Target, a peptidase C39 domain-containing protein from Vibrio (possibly a single domain of it): MVRIGAQGMNLKQVMELASRIRLIARAVQCEIEELDQLTLPCIIHWDLNHFVVLTKVCNGKVDINDPAQGKRQLSTIEFARCFTGIALELPPQ

Starting nanobody (VHH): EVQLVESGGGLVQPGGSLRLSCTTSTSSYLIVMTGWYRQAPGKQRELVASIISSGRTDYADSMKGRFTISRDNARNTVFLEMNNLTTEDTAVYYCNAQLLGRDLGTYDYWGQGTQVTVSS

Co-folded model of the target and the binder:
């Protein structure tokens, strides 16, 4: 997994990373009740125009890594307000 | 590449019911949100109801309780159940889909509309 926010990435590198995600990721539709079925970590669609990394789902709490805001822990209710239902699962190494 | 097909409109008496359907066909896009909008003559298009991929629904205040949005994910079909219709519900109803492309961009598509007429 490439760390988000690395300095020194040029435009070509950013486009290549995005292209690799689109080529290797499995896009799934996921309801809140199905979050525990996702292969983690995964990329999730957020607020219709943003993407964050979902890292953990446990005991009614959800951990995300937001490139704009950093690491956050949310309740399922808070999560549901922003999660659109689209997840991009990455193949296991 | 993307097609939205609406059906189920028609003429109905006041107090009646209709079920609208919208089927979205796409091979390359993910359906993020599907919604129903309506436009009466001389009025602005307004949201009726929407359903997002996660299952969350949203209704315009005036439609809540009379209209129900639902979906069949296997067929990429979204339904609008409209009950207790009045003449003020007469409008062209449009299906809208927000799709996520492989470039991770969002794209809007609209159906051609289906007429609903509530009249004695």
């Amino acid at each position: 997994m490439v760390r988000i926010g690395a300095q020194g990435m040029n435009l070509k590198q950013v486009m290549e990373l995005a292209s690799r995600i689109r080529l290797i990721a499995r896009a799934v539709q996921c309801e809140i009740e199905e979050l525990d079925q996702l292969t983690l970590p995964c990329i999730i669609h957020w607020d219709l125009n943003h993407f964050v990394v979902l890292t953990k789902v446990c005991n009614g709490k959800v951990d995300i890594n937001d490139p704009a805001q950093g690491k956050r822990q949310l309740s399922t209710i808070e999560f549901a307000r922003c999660f659109t239902g689209i997840a991009l699962e990455l193949p296991p190494q | 590449e993307v097609q939205l097909v609406e059906s189920g409109g028609g003429l109905v008496q006041p107090g009646g019911s209709l079920r609208l359907s919208c089927t979205t066909s796409t091979s390359s896009y993910l359906i993020v949100m599907t919604g129903w909008y309506r436009q009466a003559p001389g009025k602005q298009r307004e949201l009726v109801a929407s359903i997002i991929s996660s299952g969350r629904t949203d209704y315009a205040d005036s439609m809540k309780g009379r209209f129900t949005i639902s979906r069949d994910n296997a067929r990429n079909t979204v339904f609008l159940e409209m009950n207790n219709l009045t003449t003020e519900d007469t409008a062209v109803y449009y299906c809208n889909a927000q799709l996520l492309g492989r470039d991770l961009g969002t794209y809007d598509y609209w159906g051609q509309g289906t007429q609903v007429t509530v009249s004695s």

The site spanned target strand residues A27, Q29, H45, F51, I86 and L88, loops around E31, L48 and T84, and nearby helices. Residues are numbered sequentially along each chain, not by an antibody scheme. All structures and outcomes here are model predictions, and none was measured experimentally.

At the start, the binder's CDR1 rested L30 against target A27 and I86, and V32 against H45 and T84. In CDR2, I52 touched target L48 and T84, while S53 and S54 made backbone hydrogen bonds with T84. Framework R71 formed a salt bridge with target E31. From CDR3, L100 and L104 met target F51. Each variant was compared with its parent, the best design up to that point.

## Variant 1: S54F

S54F, in CDR2, was predicted to be deleterious. The parent's S54 shared a backbone hydrogen bond with target T84, whereas the variant could not be placed confidently on the target. Where main chains approach this closely, there may be little room for a phenyl ring.

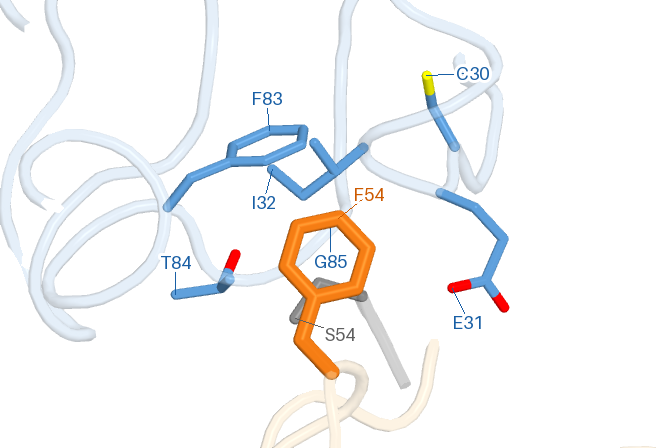
S54F beside target I32, F83 and T84, with the old side chain gray, the new one orange and the target's residues blue. The close-ups each come from a single predicted structure, whose polar contacts are dashed; only those that persist from model to model count as bonds in the text.

## Variant 2: D103T

The CDR3 substitution D103T was predicted to be strongly deleterious. D103 had only grazed target R22, and the threonine variant had no reliable pose. So slight a contact does not explain the result, though the lost negative charge may have complemented the arginine from a distance or helped shape the loop.

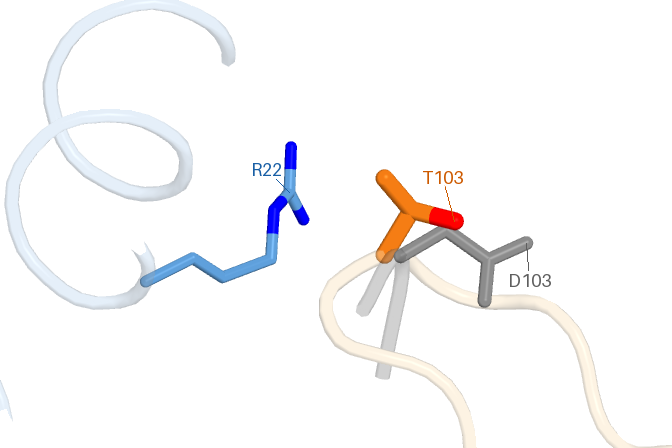
D103T near target R22, with the variant laid onto the parent's pose.

## Variant 3: S54T and R102A

Together, S54T in CDR2 and R102A in CDR3 were predicted to be highly deleterious. S54 had bonded to the backbone of target T84, and R102 had brushed target R22. Afterwards the binding mode was uncertain. Threonine's branch could have crowded CDR2, or removing the arginine could have altered CDR3, but the effects could not be separated.

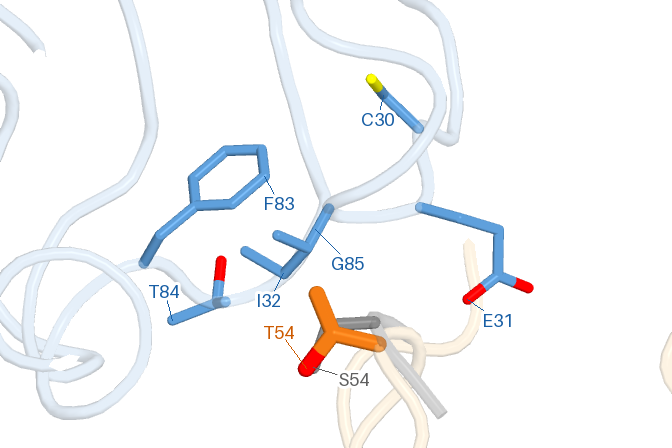
S54T among target C30, I32, F83 and T84.

## Variant 4: L30I and I52L

Pairing L30I in CDR1 with I52L in CDR2 was predicted to be beneficial. I30 kept leucine's contacts with target A27 and I86. L52 stayed against target T84 but no longer reached L48, and binder S53 gained packing against target Q29.

Both swaps preserved size and hydrophobicity while moving a branch point, suggesting a subtle improvement in fit. Neither could be credited alone, and both were carried forward.

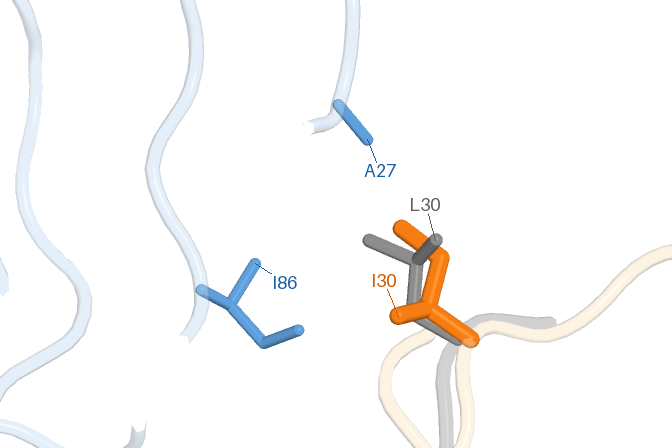
L30I next to target A27 and I86.

## Variant 5: S54G

For S54G in CDR2, the prediction was deleterious. Glycine retained the backbone hydrogen bond to target T84, and binder M33 gained contact with target L48. However, neighbouring S53 lost its packing against target Q29 and G85.

Smallness alone was therefore not enough. Serine may have steadied the loop in a way that flexible glycine could not, while avoiding the bulk of larger residues.

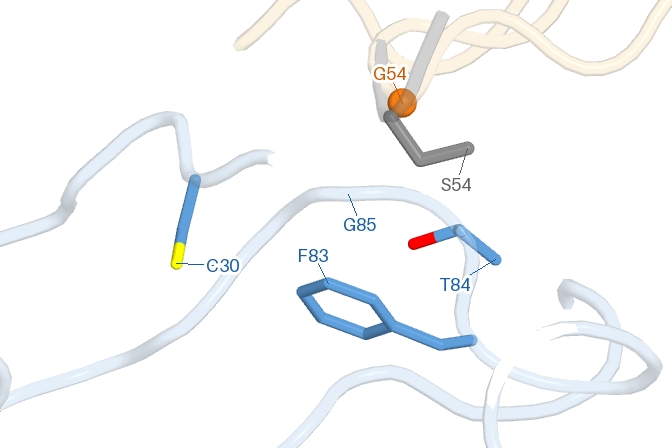
S54G beside target C30, F83, T84 and G85.

## Variant 6: I30D

I30D, in CDR1, was predicted to be severely deleterious. Isoleucine had lain against target A27 and I86, and with aspartate no dependable pose emerged. These nonpolar side chains offer a carboxylate nothing in return for shedding its water, which probably explains why the position suited leucine and isoleucine better.

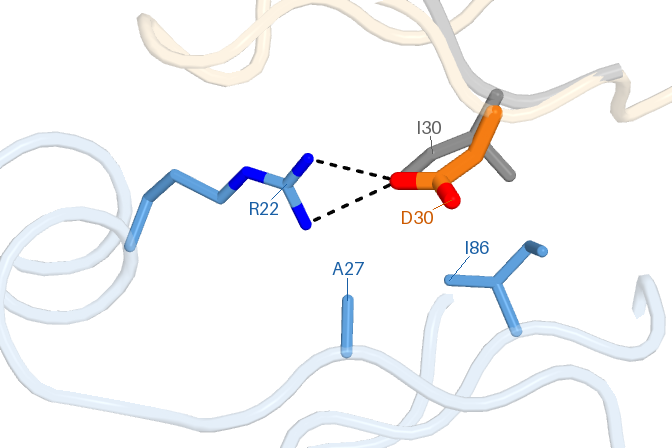
I30D with target R22, A27 and I86.

## Variant 7: T106W

A strongly deleterious effect was predicted for T106W in CDR3. T106 had hydrogen-bonded to the backbone of target L48, while the tryptophan variant lacked a confident placement. The substitution removed a short hydroxyl-bearing side chain and added a large ring, so either a lost bond or crowding could have been responsible.

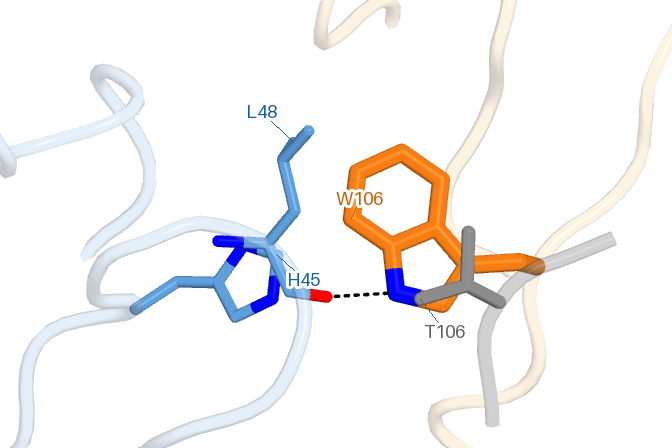
T106W near target H45 and L48.

## Variant 8: S54L

S54L, in CDR2, was predicted to be very deleterious. In place of the parent's backbone pairing with target T84, there was no well-defined complex. Along with the phenylalanine and glycine results, this suggested a tight position that needed serine's compact size and perhaps its hydroxyl.

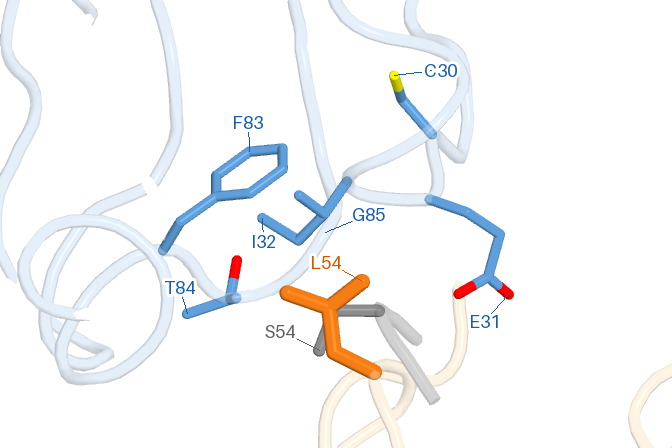
S54L among target E31, I32, F83 and T84.

## Variant 9: S53F

The prediction for S53F, also in CDR2, was deleterious. S53 had hydrogen-bonded to target Q29 and the T84 backbone while nestling against Q29, G85 and I86. F53 lay across target Q29, C30, E31 and G85 without those bonds.

CDR1 gained contacts: I30 and the I31 backbone with target Q29, and V32 with target I86. In CDR3, however, L100 and L104 left target F51, and T106 lost its bond to target L48. The ring appeared to have shifted the binder toward one side of the site at the expense of the other.

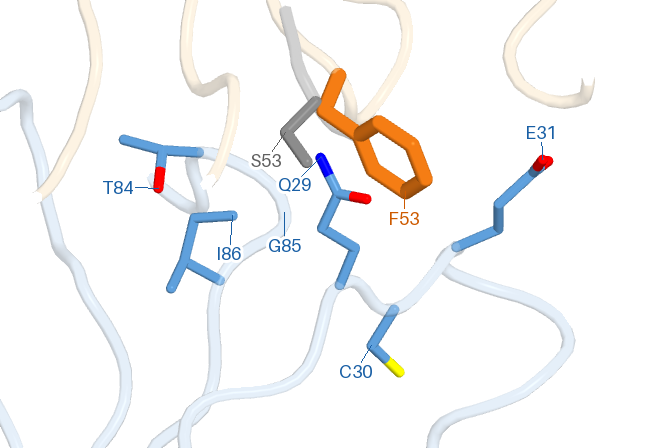
S53F with target Q29, C30, E31, T84, G85 and I86.

## Variant 10: R56V

R56V, in CDR2, was predicted to be beneficial. Arginine had hydrogen-bonded to the backbone of target A80 and R81, whereas valine only skimmed A80. Binder I30 also lost contact with target A27.

These losses do not account for an improvement. Possibly the bonds had not repaid the cost of immobilizing a long, charged side chain near target R81. V56 was kept in the new parent.

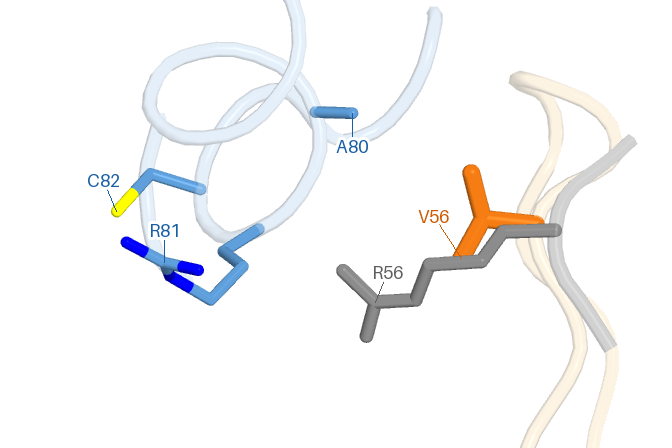
R56V beside target A80, R81 and C82.

## Variant 11: L52I and S53T

The CDR2 combination of L52I and S53T was predicted to be strongly deleterious. Position 52 still touched target T84. T53 kept the backbone bond to T84 and leaned on target Q29, G85 and I86, but lacked serine's backbone hydrogen bond to Q29. Elsewhere, binder I30 reached target Q29, S54 bonded to the target F83 backbone, and L104 lost target L88.

Adjacent β-branched residues may have strained the loop. Isoleucine had occupied position 52 in the starting design, which cast some suspicion on threonine, but neither substitution was tested alone.

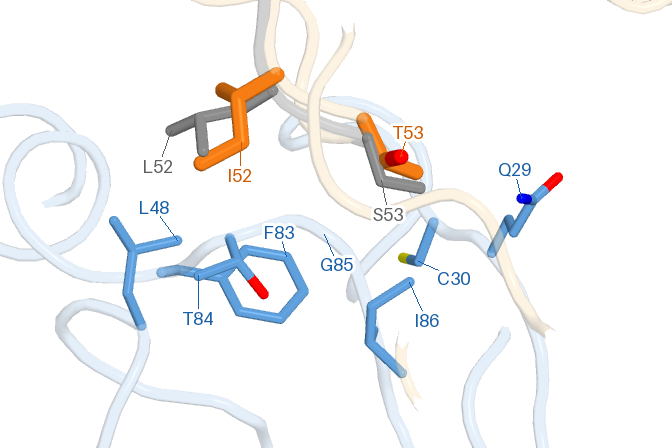
S53T and L52I with target Q29, L48, F83, T84, G85 and I86.

## Variant 12: L100E

L100E, in CDR3, was predicted to be highly deleterious. Leucine had sat against the rings of target H45 and F51, and the glutamate variant yielded no trustworthy pose. Replacing a hydrocarbon side chain with a charged one likely made this largely nonpolar contact costly to bury.

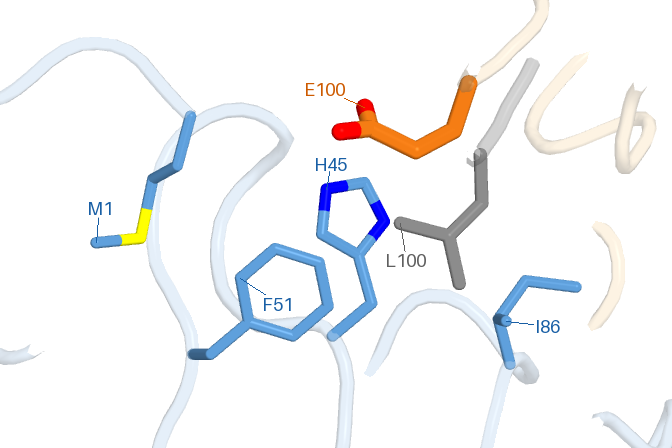
L100E near target H45, F51 and I86.

## Variant 13: Q98K

A beneficial effect was predicted for Q98K in CDR3. Glutamine had scarcely reached target L48, but lysine packed against it, and binder M33 joined that contact. Lysine's methylene chain can cover a leucine while leaving its charged tip in water, a plausible source of the gain. K98 was carried forward.

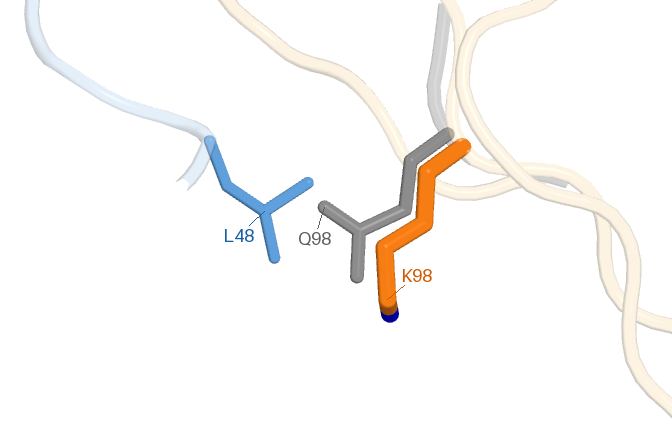
Q98K next to target L48.

## Variant 14: D58N

D58N, in CDR2, was predicted to be neutral. Neither aspartate nor asparagine made a persistent contact with the target, consistent with a position where exchanging a carboxylate for an amide mattered little. The parent retained D58.

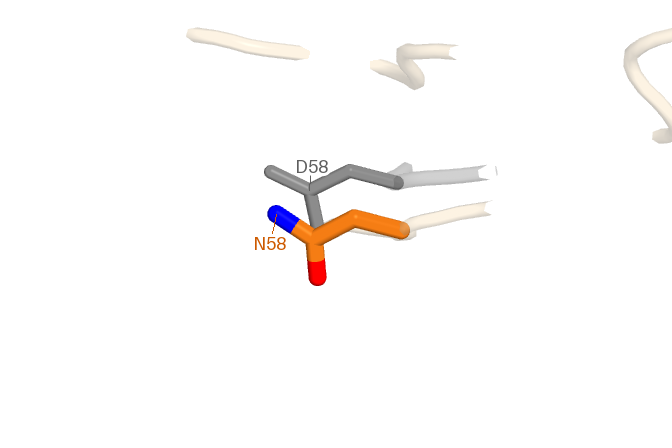
D58N, with no target residue close enough to be drawn.

## Variant 15: D103K

The charge reversal D103K, in CDR3, was predicted to be severely deleterious. D103 had lightly touched target A18 in this parent, and K103 made no lasting contact. Binder S53 gained a hydrogen bond to target Q29, but L100 lost target H45, and L104 lost target A18 and R22.

Both threonine and lysine had now fared much worse than aspartate. This suggested that D103 helped position the neighbouring leucines, through loop shape or attraction to target R22.

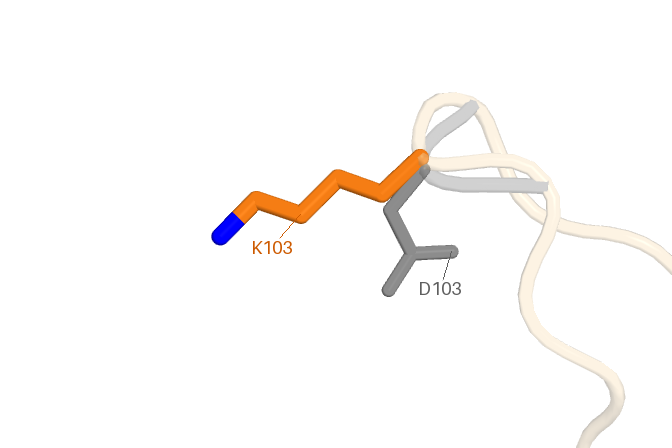
D103K, with no target residue within drawing range.

## Variant 16: L100Y

L100Y, in CDR3, was predicted to be strongly deleterious. Tyrosine kept leucine's contact with target F51 but exchanged H45 for L88, and binder S53 lost its packing against target I86. Taken with the glutamate result, this pointed to a need for both nonpolar character and a leucine-like shape, which a long, flat ring did not supply.

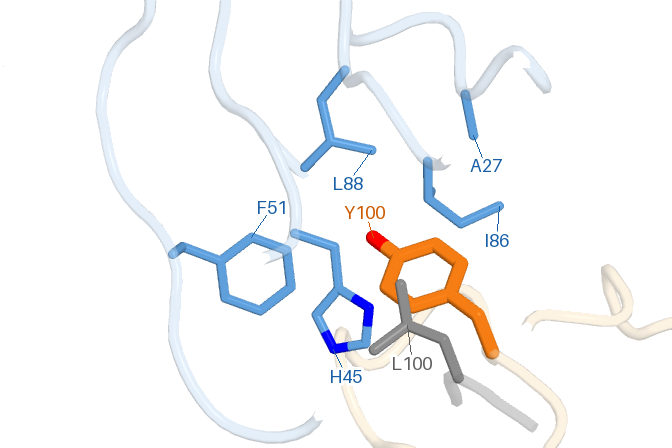
L100Y among target H45, F51, I86 and L88.

## The final design

The best design was variant 13, carrying L30I, I52L, R56V and Q98K: EVQLVESGGGLVQPGGSLRLSCTTSTSSYIIVMTGWYRQAPGKQRELVASILSSGVTDYADSMKGRFTISRDNARNTVFLEMNNLTTEDTAVYYCNAKLLGRDLGTYDYWGQGTQVTVSS

It was predicted to be far better than the starting nanobody, although confidence in its modelled interface was only moderate.

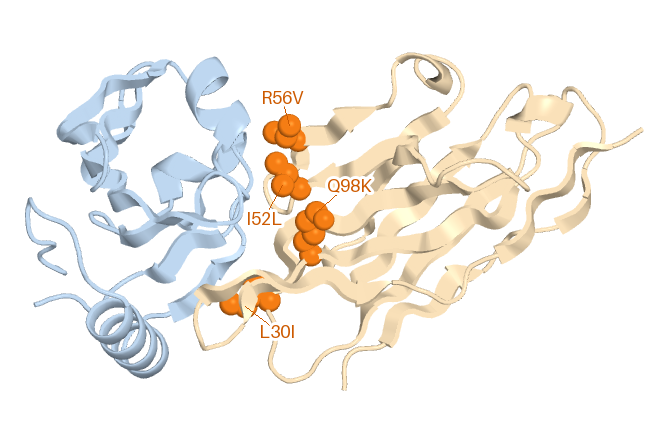
The whole final complex, with the target pale blue, the binder pale orange and the side chains that differ from the start as orange spheres.

## What the predictions favored

At the target's T84 loop, the predictions favored serines at binder positions 53 and 54. Both paired with the T84 backbone, with S53 also bonding to target Q29 and S54 to target I32. Bulky replacements fared worse at either position, as did glycine at 54. Threonine was tested only in pairs, both strongly deleterious.

Around this polar anchor, the favored design used aliphatic side chains: I30 against target I86, V32 against H45 and T84, L52 against T84, L100 against H45 and F51, and L104 against A18, R22 and F51. Target L48 was met by binder M33, the long chain of K98 and a hydrogen bond from T106. Binder R71 kept its salt bridge with target E31, though it was never varied.

The predictions also favored keeping aspartate at binder position 103 despite its slight contact, and valine over arginine at 56, while 58 tolerated asparagine. They argued against acidic residues at 30 and 100, and against the large rings tried at 53, 54, 100 and 106.